Student: The target is a response regulator transcription factor from Bacillaceae, possibly just one domain: MIAEESAMLNTTECLIVHMIANELPNKVIAAELNYSQRMVEYHINKISRKLNVHTRVGIIVKAYENNILHKKNATL

The starting nanobody, numbered sequentially along its chain, is: EVQLVESGGGLVQAGGSLRLFCAASGFTISDYSIAWLRQAPGKRREWVALISDGDIPLYADSVKDRFTISRDNAKNTVSLQMNSLKPEDTAIYFCARLGRKGFDLWGQGTQVTVSS

Predicted starting complex, target first:
Amino acid sequence: MIAEESAMLNTTECLIVHMIANELPNKVIAAELNYSQRMVEYHINKISRKLNVHTRVGIIVKAYENNILHKKNATL
Amino acid sequence: EVQLVESGGGLVQAGGSLRLFCAASGFTISDYSIAWLRQAPGKRREWVALISDGDIPLYADSVKDRFTISRDNAKNTVSLQMNSLKPEDTAIYFCARLGRKGFDLWGQGTQVTVSS
């Protein structure tokens, strides 16, 4: 249910969203995934378009609404 | 002192299964996203799976539907069930904690060898 609605984001995009939610800057995300910073920016732009948002805050708000992210300590 | 310790690695035939464990000490594992990464000889380390602090599992495409990550908060552990293993899965497997500056705590790794 929850992960199926995020099927608009692929697994790499979902991972990047989780890293953004962990407050990692693009440079760190790139280093941890063995990507260039340009590749990370490309994915973030795709994420923004898929979620119809314009900012990192917007990404996180929509990620919670679409159940890509869950509240800490929430058990289902 | 904070640490992660991996266990459960070994030699297995293709098509077989292994279960890896990652035990945390010095901190509460459920407060963090925990990932498994692997490094094959001569290759760069790659991400395999992550379980978020909100209990959402994520998987690399190469292992999706074959591997399952889970967390046992009572034992302060994360595990990786690996099924339908292939020779390409041969690597040292590391668990790592995702902190605010990246993966900031690593285990020493456990070897998984899949023979054909």

Tutor: All structures and effects on binding here are computed predictions, presumably reasonable but not measured.

Student: The first round is S33->Y/G99->T. Binder S33 has no steady partner, while G99's backbone hydrogen-bonds to target N22. Does the nanobody bind more or less avidly?

Tutor: More avidly, by prediction, so this becomes the reference, the design we build on. Y33 hydrogen-bonds to target H18 and rests against H18 and N22, while T99 only grazes N22 and L24. The ring may fill unused space, though neither replacement is tested alone.

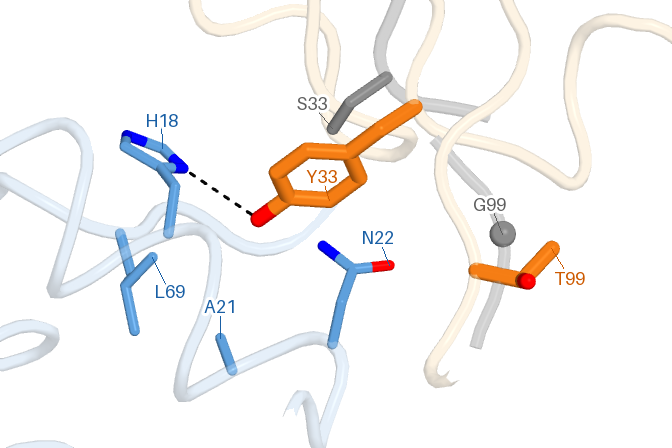
S33->Y/G99->T, with old side chains gray, new ones orange, and target H18, A21, N22 and L69 blue. In every panel, a dashed line is a polar contact in that particular model; a bond that most other predictions lack is treated as absent in the text.

Student: Next is Y33->V/D55->Q/Y59->R. Y33 holds target H18 and N22, D55 has no steady contact, and Y59 brushes target T11. Is affinity expected to increase?

Tutor: No; a large decrease is expected. V33 loses target H18, and R59 still just brushes T11. Q55 gains target L69 and a hydrogen bond to H70's backbone, apparently too little to compensate.

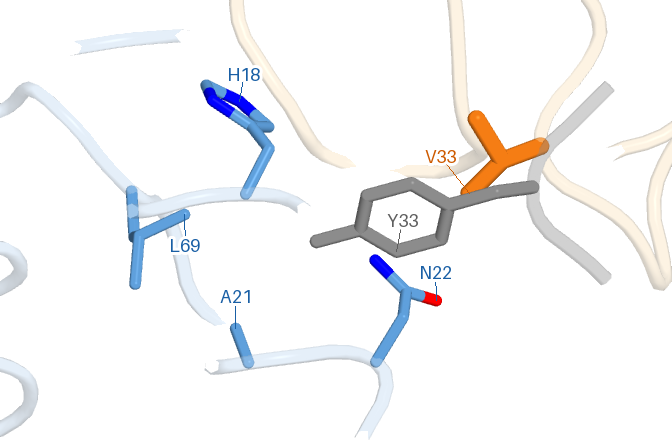
Y33->V beside target H18 and N22.

Student: K101 lightly touches target V28 and E32. Should I worry that K101->R might wreck binding?

Tutor: No, it is predicted to leave binding alone, so the reference stays. Arginine keeps the positive charge and the same faint contacts.

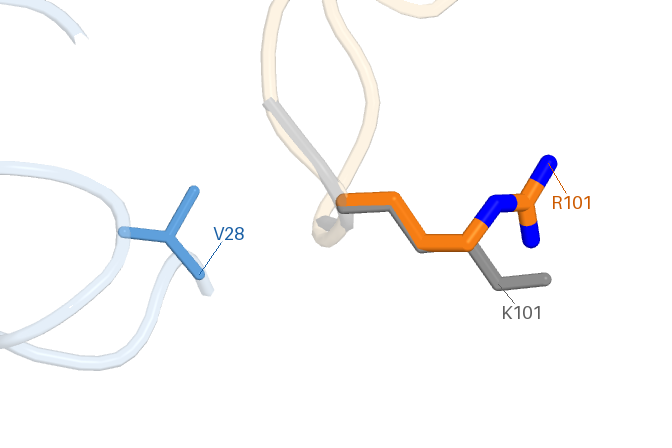
K101->R beside target V28.

Student: Y33 engages target H18 and N22; L98 leans on target N22 and L24, which T99 grazes. How does Y33->S/L98->M/T99->A affect complex formation?

Tutor: It is predicted to be strongly disfavoured. S33 loses target H18, M98 trades target L24 for M19, and A99 grazes only L24. Lost packing probably outweighs a regained salt bridge between binder R100 and target E23.

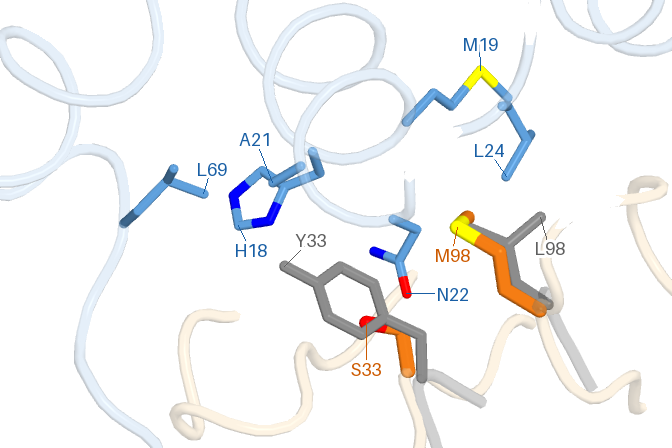
Y33->S/L98->M beside target H18, M19, N22 and L24.

Student: I56 sits against target H18, L69 and H70, Y59 brushes T11, and F103 meets target E32 through packing and a backbone hydrogen bond. Is I56->E/Y59->N/F103->R better, worse or a tie?

Tutor: Far worse, in the prediction. E56 hydrogen-bonds to target H70 but loses L69, R103 adds a salt bridge to E32, and N59 still brushes T11. Stripping water from the new charges may cost more than their bonds repay.

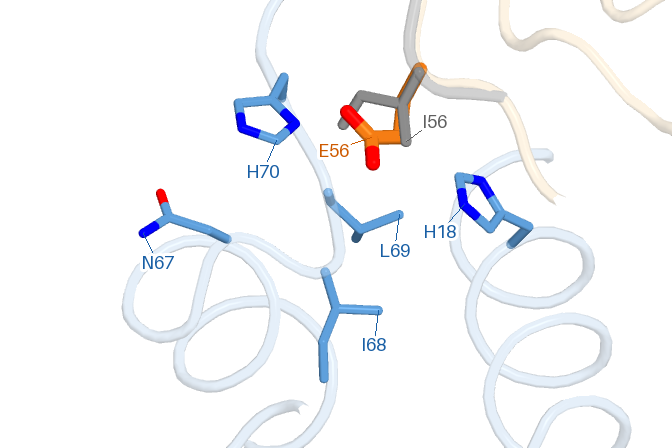
I56->E beside target H18, L69 and H70.

Student: D104, in CDR3, has no steady target contact. After D104->E, is binding more or less avid?

Tutor: More avid, the prediction suggests, and this is the new reference. E104 has no steady partner either. A backbone hydrogen bond appears between binder R100 and target N22, so the loop may settle differently, but no contact at 104 explains the gain.

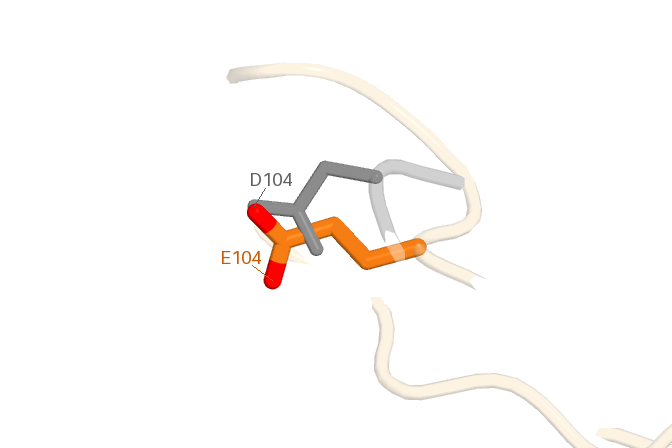
D104->E, with no target residue close enough to draw.

Student: Y59 brushes target T11, and G102 skims target L24, V28 and E32. Should Y59->R/G102->S raise affinity?

Tutor: No; a large drop is expected. R59 still brushes T11, but S102 loses L24. Binder R100 loses its bond to target N22, and F103 its packing against target M19. Glycine may allow a CDR3 shape that serine disturbs, though R59 could also be responsible.

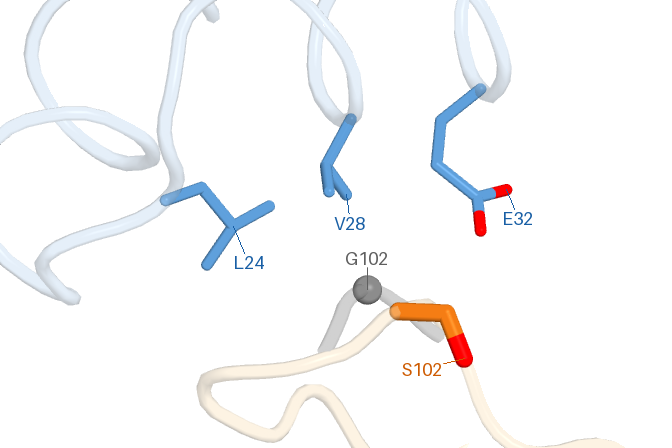
G102->S beside target L24, V28 and E32.

Student: Binder T28 and D55 lack steady contacts, and I56 now lies against target L69 and H70. Should I worry about T28->S/D55->G/I56->H?

Tutor: No, it is predicted to enhance binding, and all three replacements enter the reference. S28 and G55 have no steady partners, and H56 keeps only target H70, so the contacts don't explain the improvement.

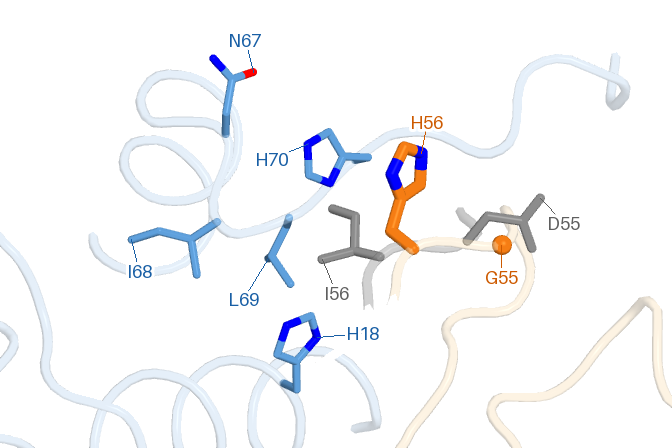
D55->G/I56->H beside target H18, L69 and H70.

Student: Y33->S/T99->G restores two starting residues. Y33 holds target H18 and N22, and T99 grazes N22 and L24. What happens to complex formation?

Tutor: It is predicted to be strongly disfavoured. G99 regains its backbone bond to target N22, but S33 has no steady contact and binder L98 leaves target L24. The Y33 and T99 pair seems to matter in this background too.

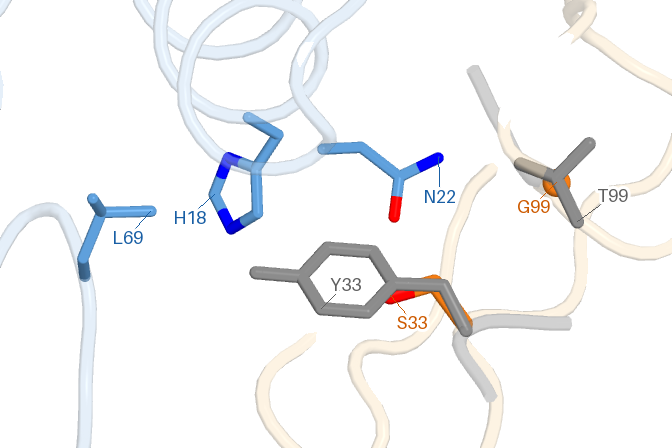
Y33->S/T99->G beside target H18, N22 and L69.

Student: Y59 brushes target T11, L98 covers target N22 and L24, and F103 covers target M19 and E32. How would you tag Y59->F/L98->G/F103->D?

Tutor: Far worse, as modelled. The binder cannot be placed reliably, so its new contacts are unknown. Plausibly, removing two hydrophobic side chains and putting an acid near target E32 undermines CDR3's grip.

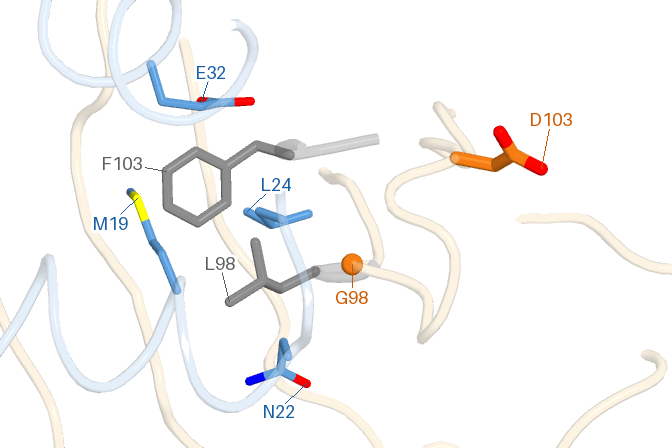
L98->G/F103->D with target M19, N22, L24 and E32.

Student: D53 rests against target K72, and L58 against target C14 and L15. Does D53->Y/L58->R bind more or less avidly?

Tutor: Less avidly, by prediction. Y53 keeps K72 and hydrogen-bonds to target N22. R58 keeps C14 and bonds to target I68's backbone, but loses L15. That hydrophobic patch may prefer leucine, and removing an acid near K72 may also hurt.

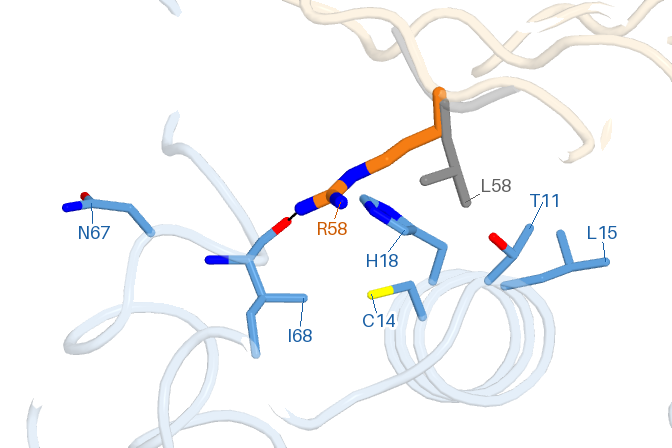
L58->R beside target C14, L15 and I68.

Student: H56 contacts target H70, and F103 target M19 and E32. Is H56->P/F103->L expected to increase affinity?

Tutor: No; a large decrease is expected. P56 keeps H70 and L103 keeps E32, but the M19 contact goes, as does binder D31's salt bridge to target K72. Leucine may lack the reach, and proline may strain CDR2.

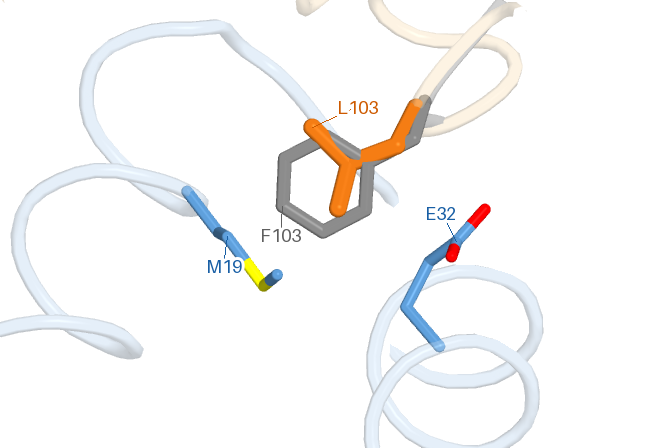
F103->L beside target M19 and E32.

Student: R100 shares a backbone bond with target N22 and leans on E23, while F103 spans target M19 and E32. Could R100->K/F103->T damage binding?

Tutor: Yes, binding is predicted to worsen. K100 keeps only E23, and T103 adds a hydrogen bond to E32 but loses M19. A polar bond seems a poor substitute for the ring's packing.

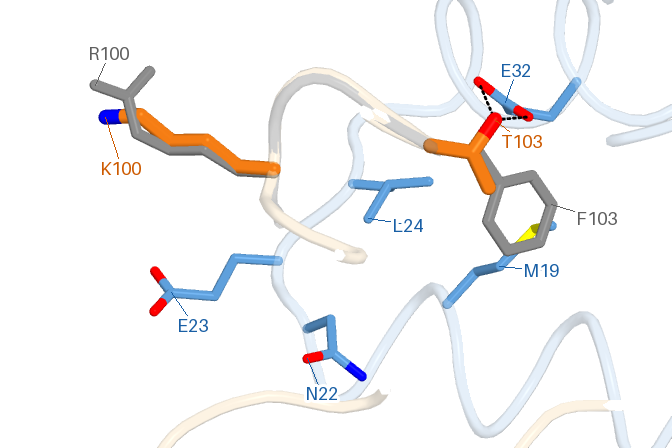
R100->K/F103->T beside target M19, N22, E23 and E32.

Student: Y33 holds target H18 and N22, G54 skims target K72, and H56 meets target H70. What does Y33->H/G54->W/H56->N do to complex formation?

Tutor: It is predicted to be strongly disfavoured. H33 still meets H18 and bonds to N22, W54 covers target H18, L69 and H70, and N56 only grazes target N67 and H70. The bulky tryptophan may shift the binder, since its D31 and D61 lose their bonds to target K72 and T11.

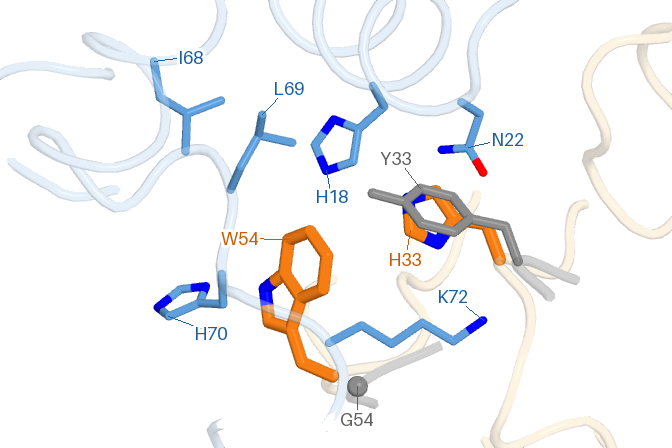
Y33->H/G54->W beside target H18, N22, L69, H70 and K72.

Student: R100 has that backbone bond to target N22 and lies against E23. Is R100->N better, worse or a tie?

Tutor: A predicted tie, so the reference stands. N100 keeps E23 but loses the bond, suggesting that neither the bond nor the charge is essential. That makes T103 the likelier cause of the R100->K/F103->T loss.

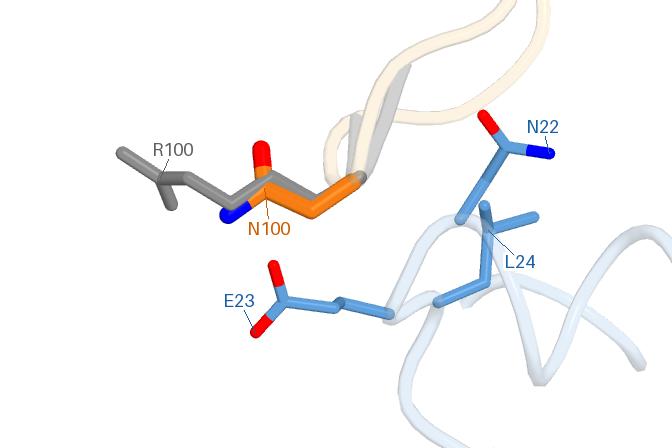
R100->N beside target N22, E23 and L24.

Student: Y59 brushes target T11, and G102 skims target L24, V28 and E32. After Y59->K/G102->A, is binding more or less avid?

Tutor: Less avid, as computed. K59 still brushes T11, and A102 loses L24, as serine did. There may be little room for a side chain at 102, but both rounds also put a positive charge at 59.

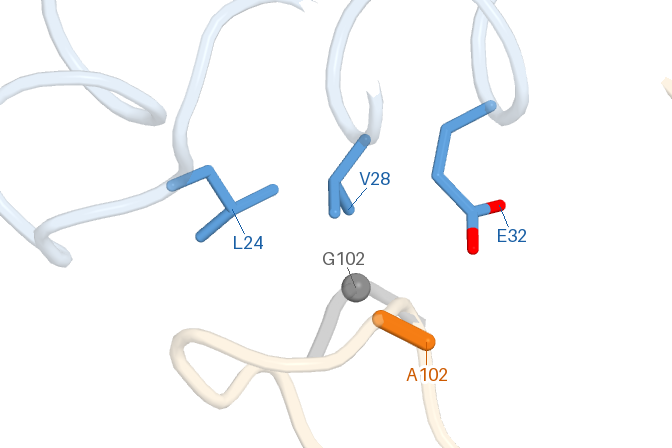
G102->A beside target L24, V28 and E32.

Student: Y33 holds target H18 and N22, and K101 lightly touches target V28 and E32. Should Y33->T/K101->N increase affinity?

Tutor: No; little change is expected, and the reference stays. T33 only grazes N22, and N101 keeps the faint contacts. Binder L50 now lies against target H18, perhaps standing in for the ring, so tyrosine is not the only workable residue at 33.

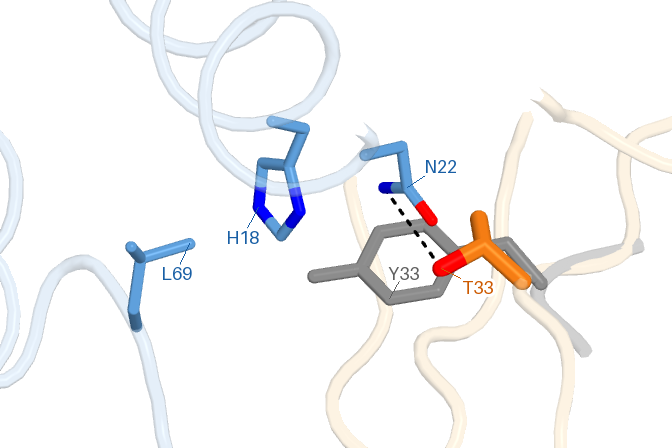
Y33->T beside target H18, N22 and L69.

Student: Which design is best overall?

Tutor: The one carrying T28->S/S33->Y/D55->G/I56->H/G99->T/D104->E. It is predicted to bind far better than the start, with a confidently modelled interface: EVQLVESGGGLVQAGGSLRLFCAASGFSISDYYIAWLRQAPGKRREWVALISDGGHPLYADSVKDRFTISRDNAKNTVSLQMNSLKPEDTAIYFCARLTRKGFELWGQGTQVTVSS

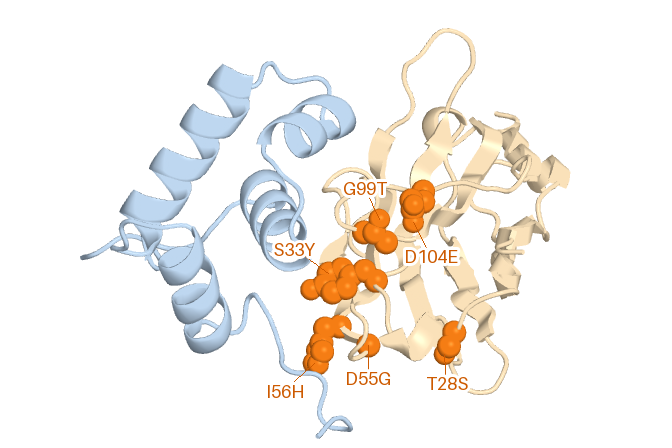
The final complex, with the target pale blue, the binder pale orange and changed side chains as orange spheres.

Student: What does this target want from a binder?

Tutor: The predictions favour hydrophobic packing along its helices and an adjoining loop: binder W47 on target T11 and L15, L58 on C14 and L15, L98 on N22 and L24, and F103 on M19 and E32. They favour binder Y33, paired with T99, against target H18 and N22, although one threonine variant ties. Polar links complete the interface, from binder S30 and D31 to target K72, R44 to N34, and D61 to T11.

Binder positions 100 and 101 tolerate some polar alternatives. The predictions argue against trading packing for charge at 56, 58 or 103, shrinking F103, or replacing Y59 or G102, though all those warnings come from combined replacements. Here, an extra hydrogen bond or salt bridge often fails to make up for lost packing.